Substitutions in an antibody Fv against L-ectoine synthase

Target, bacterial L-ectoine synthase: MIVREVSEVEGTRSDASGDGWRSRRLLTRADGMGFTITDTTLRPGMEADLWYRNHLEACYCLEGEMQVEDLETGQVHRVGPGTLYALDRHDRHRVRVLAPTRLICVFAPALGGDETHDEHGGYPRAGP

Starting Fv, with heavy (HC) and light (LC) chains each numbered sequentially: VH: EVQLQQSGAELVRPGALVKLSCKASGFDLSNYPLHWVKQRPEQGLELIGWIVPGFDFKIYDPKFQDKASITADTSSNTAYLQLSSLTSEDTAVYYCARLLTLKGSYWGQGTTLTVSS VL: DIKMTQSPSSMSASLGESVTITCKASRDISDSLSWYQQKPWKSPKTLIYYADNLADGVPSRFSGSGSGQDYSLTISSLESDDTATYYCLQLYRFPYTFGSGTKLELK

The structures and binding outcomes described here were all predicted by computation, and none was measured.

The HC F55→Y mutant ranked far worse than the starting Fv. In CDR-H2, F55 had lain against target V76, H77 and R78. Tyrosine added only a hydroxyl, yet the mutant could not be placed reliably on the target, so there were no new contacts to explain the drop. The starting Fv remained the parent.

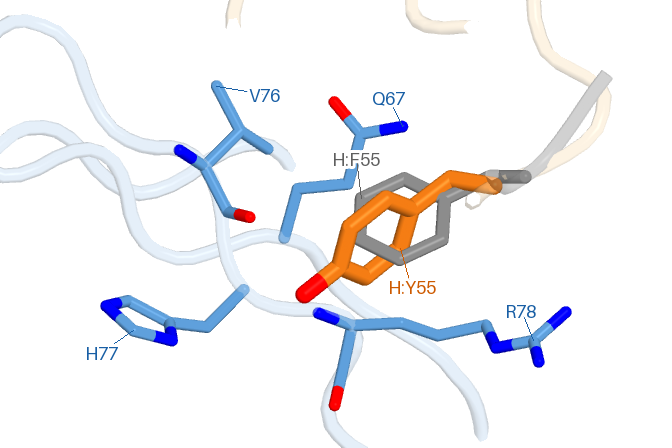
HC F55→Y laid onto the parent's pose near target Q67, V76, H77 and R78, with the old side chain gray, the new one orange and target residues blue. Only one of the repeated predictions is pictured each time, with dashes for its possible hydrogen bonds; the description keeps to bonds found in a majority of the models.

LC R93→G, in CDR-L3, was expected to give a weaker binder. The arginine had rested against target E47, forming a salt bridge with its side chain and a hydrogen bond with its backbone. Glycine made no lasting contact. Losing these interactions probably outweighed any relief from removing a positive charge near target R94, and R93 was kept.

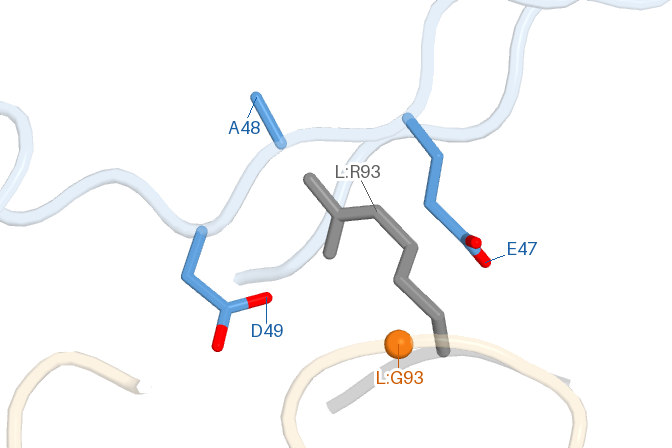
LC R93→G near target E47, A48 and D49.

Combining HC Y32→F with HC G104→P produced a mutant that ranked better. In CDR-H1, phenylalanine kept the tyrosine's contacts with target G74 and Q75, though not T73. Position 104 in CDR-H3 had no stable target contact as either residue, but proline may have stiffened the loop. Elsewhere, HC F57 met target L98 and HC K103 formed a salt bridge with target E72. Neither substitution could be credited alone, and both went into the new parent.

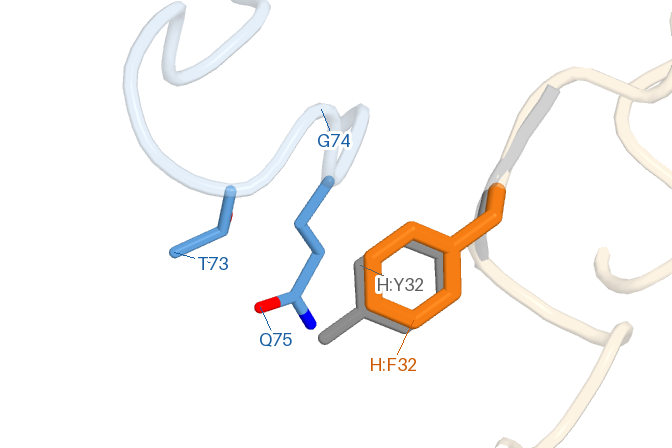
HC Y32→F beside target T73, G74 and Q75.

HC K103→R together with LC Y50→R ranked about level with the parent. Arginine at 103 preserved the lysine's packing and salt bridge with target E72. In CDR-L2, Y50 had both packed against and hydrogen-bonded to target R92, whereas arginine only brought a like charge close to it. Gains elsewhere may have offset this: the LC Y92 backbone bonded to target R94, and LC R93 gained a salt bridge with target E47. The pair was not kept.

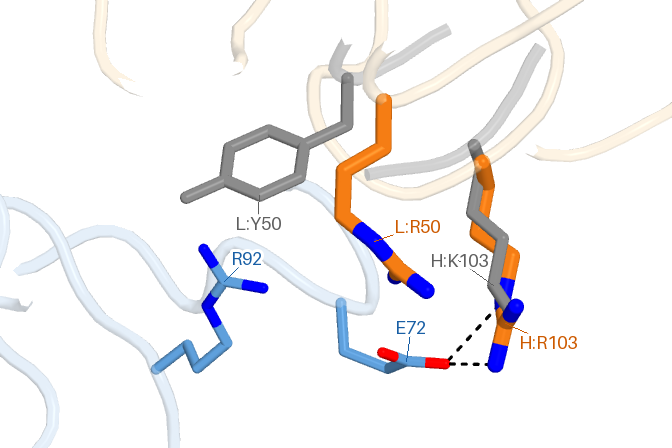
HC K103→R and LC Y50→R with target E72 and R92.

The mutant carrying HC F55→L and HC L102→S was expected to be a weaker binder. Leucine at 55 still touched target V76, H77 and R78, although a backbone hydrogen bond to R78 disappeared. In CDR-H3, L102 had spanned target L71, E72 and R92, while the smaller serine reached only L71, touching it and bonding to its backbone. Despite some new packing nearby, HC N31 lost target Q75, HC R98 lost its bond to the target T73 backbone, and the salt bridge from HC K103 to target E72 broke. Reduced nonpolar bulk at 102 was a plausible cause, though it was not isolated. Both substitutions were dropped.

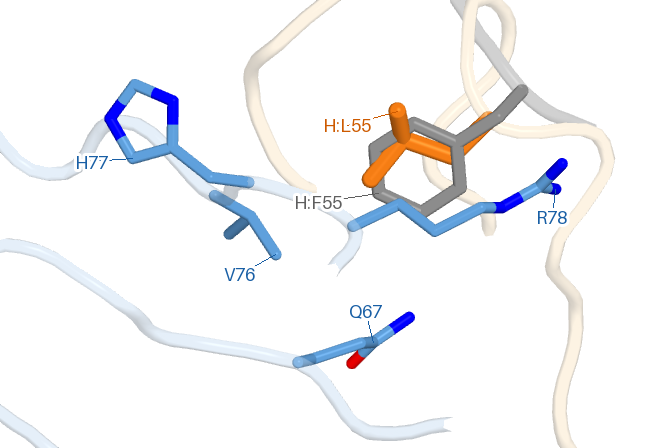
HC F55→L near target Q67, V76, H77 and R78.

HC F55→Y paired with LC Y96→F ranked far worse and was discarded. Phenylalanine at LC 96 lacked the hydroxyl suited to the parent's hydrogen bond with target R94. As with the earlier tyrosine at HC 55, however, the binding arrangement was too uncertain to read, and the loss could not be assigned to either substitution.

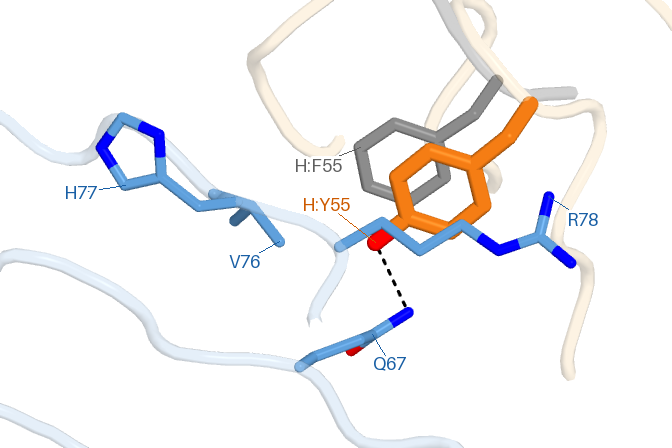
HC F55→Y with target Q67, V76, H77 and R78.

With HC P33→Q, the Fv was expected to be a stronger binder. Proline in CDR-H1 had simply rested on target V76. Glutamine kept that contact, hydrogen-bonded to target E69 and made a backbone-to-backbone bond with target G74. Unlike proline, it has a backbone NH and a side-chain amide to donate hydrogen bonds, which likely suited this exposed strand. The backbones of HC L102 and LC Y92 also gained bonds, to target L71 and R94 respectively. This mutant became the parent.

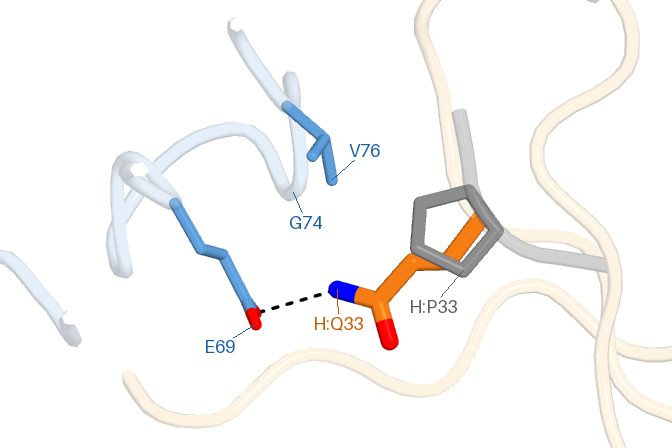
HC P33→Q among target E69, G74 and V76.

HC T101→I left the ranking essentially unchanged. Both side chains only grazed target L71 and R94 from CDR-H3, so the extra hydrophobic surface apparently found little to cover. Threonine stayed.

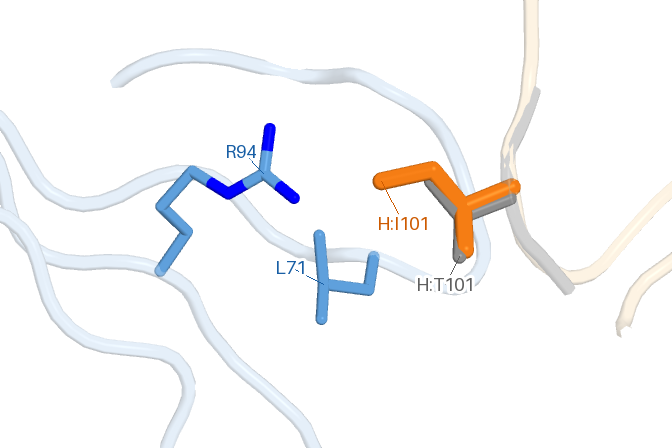
HC T101→I near target L71 and R94.

The LC Y50→E mutant ranked worse, and tyrosine was retained. Glutamate formed a salt bridge with target R92 in place of the tyrosine's hydrogen bond and packing. An exposed ion pair competes with water and may have been worth less than a ring against the arginine. Charge alone did not explain this position, since the earlier double mutant had tolerated a positive residue here.

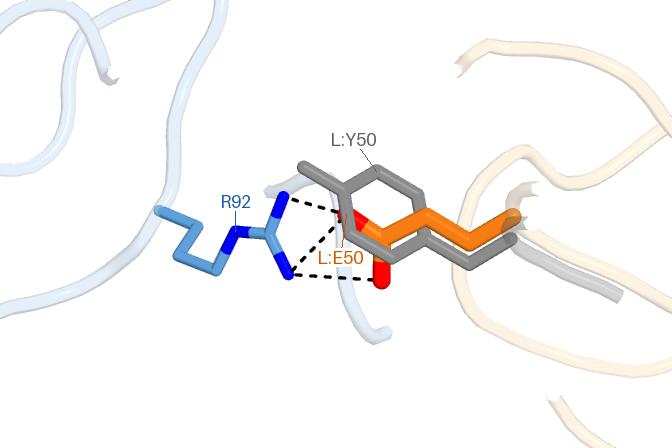
LC Y50→E beside target R92.

HC F55→Y, made on the parent that now carried HC Q33, ranked about the same as that parent. Tyrosine kept target V76 and R78, lost H77, and both touched and hydrogen-bonded to target Q67. The hydroxyl could therefore be accommodated, and its earlier large losses seemed to depend on the rest of the Fv. With no gain, it was not adopted.

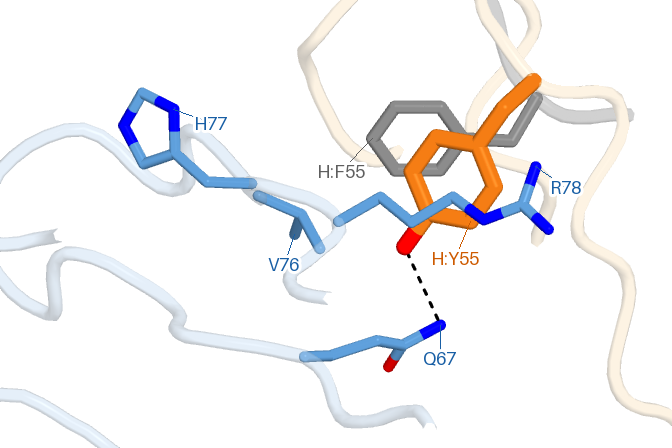
HC F55→Y shown with target Q67, V76, H77 and R78.

A weaker binder was expected from HC N31→K with HC L100→D. Lysine at 31 reproduced the asparagine's contact with target Q75 and its backbone bond with target V76. In CDR-H3, L100 had leaned on target T73, but aspartate only brushed G74. HC K103 picked up T73, while HC F32 lost the contact it had regained there and HC L102 lost its backbone bond with target L71. The aspartate was the likelier cause, as it put a negative charge in place of nonpolar packing near the loop bearing target E72, but it was not tried alone. The parent stood.

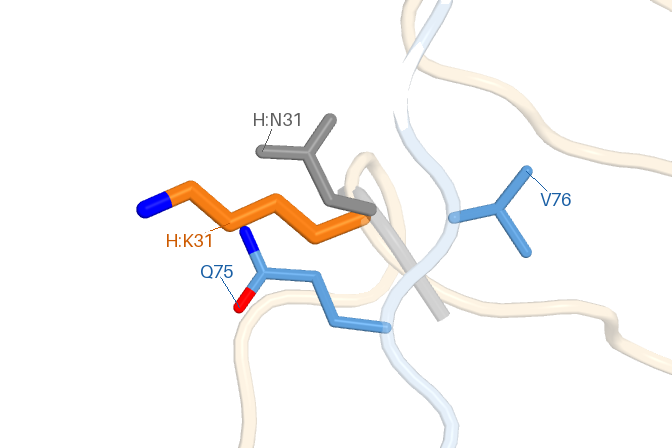
HC N31→K beside target Q75 and V76.

LC F94→W with LC Y96→M made no clear difference to the ranking. Either aromatic residue at LC 94 had only marginal contact with target E47. Methionine gave up the tyrosine's hydrogen bond to target R94 and scarcely reached it, suggesting that this bond was dispensable in this mutant. Neither substitution was carried forward.

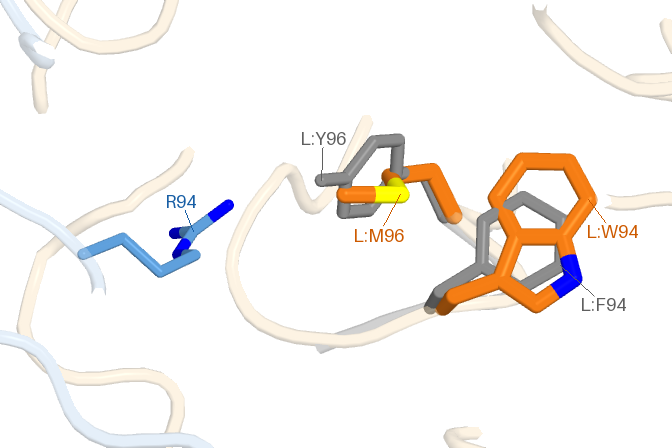
LC Y96→M and LC F94→W near target R94.

HC F55→A was expected to bind about as well as the parent. Removing the ring left only glancing contact with target V76 and R78, while LC Y96 gained a hydrogen bond to target R96. Either that bond compensated, or the ring contributed less than its contacts implied. Phenylalanine remained.

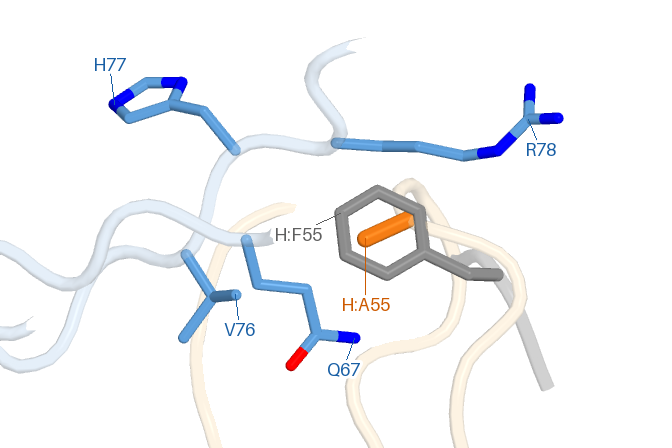
HC F55→A near target Q67, V76, H77 and R78.

The HC L100→I mutant ranked better. Leucine had touched target T73, and isoleucine reached both T73 and E72. The two are equal in size and similarly nonpolar, so branching closer to the backbone probably gave a closer fit to this target loop. I100 was carried into the parent.

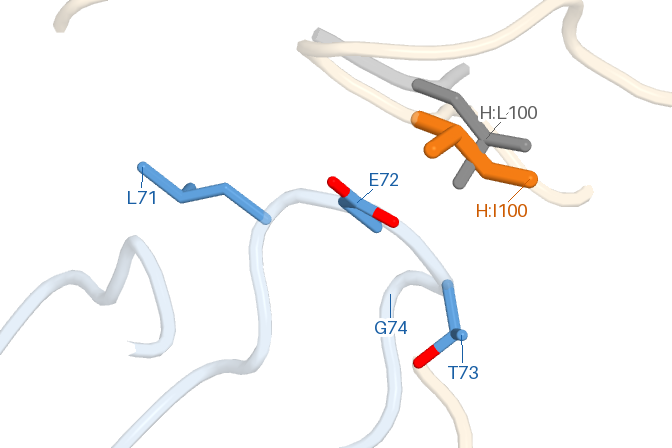
HC L100→I with target L71, E72, T73 and G74.

LC D31→K ranked on a par with the parent and was set aside. Neither residue made sustained contact with the target from CDR-L1, which probably explained why reversing the charge mattered so little.

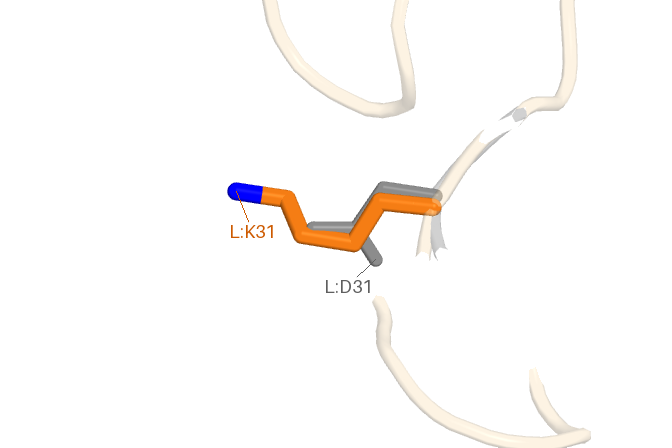
LC D31→K, with no target residue close enough to be drawn.

HC F55→L on its own was expected to be an equally good binder, and the parent was unchanged. Leucine held on to target V76 and R78 but lost H77. This pointed toward HC L102→S as the cause of the earlier double mutant's decline, although the two had been made on different parents.

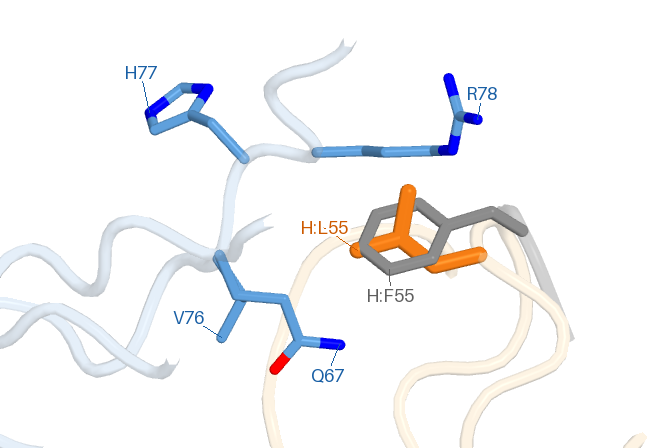
HC F55→L shown with target Q67, V76, H77 and R78.

The best design carried HC Y32→F, P33→Q, L100→I and G104→P, with the LC unchanged. It ranked far better than the starting Fv, and its interface was predicted with confidence.

Final Fv: VH: EVQLQQSGAELVRPGALVKLSCKASGFDLSNFQLHWVKQRPEQGLELIGWIVPGFDFKIYDPKFQDKASITADTSSNTAYLQLSSLTSEDTAVYYCARLITLKPSYWGQGTTLTVSS VL: DIKMTQSPSSMSASLGESVTITCKASRDISDSLSWYQQKPWKSPKTLIYYADNLADGVPSRFSGSGSGQDYSLTISSLESDDTATYYCLQLYRFPYTFGSGTKLELK

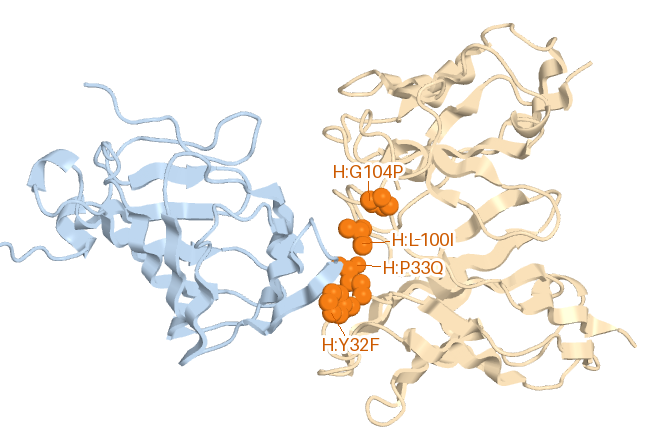
The whole final complex, with the target pale blue, the binder pale orange and side chains that differ from the start as orange spheres.

Overall, the predictions favored a binder that follows the target's L71 to V76 stretch with backbone hydrogen bonds and close packing. HC 33 did best as glutamine, able to bond to target E69 and the G74 backbone. Phenylalanine at HC 32 covered target T73 to Q75, though it arrived together with HC P104 and their effects were never separated. The target's L71 to T73 loop appeared to want nonpolar side chains, isoleucine at HC 100 and leucine at HC 102, with HC R98 bonding to the T73 backbone. On the LC, the predictions favored arginine at 93, which finally bridged to both target E47 and D49, and tyrosine over glutamate at 50 against target R92.

The choices to avoid were glycine at LC 93, glutamate at LC 50 and, less certainly, aspartate at HC 100 or serine at HC 102. HC 55 tolerated leucine, alanine and tyrosine once HC Q33 was present, but tyrosine had ranked far worse before then. The substitutions tried at HC 101 and LC 31, and together at LC 94 and 96, brought no predicted benefit.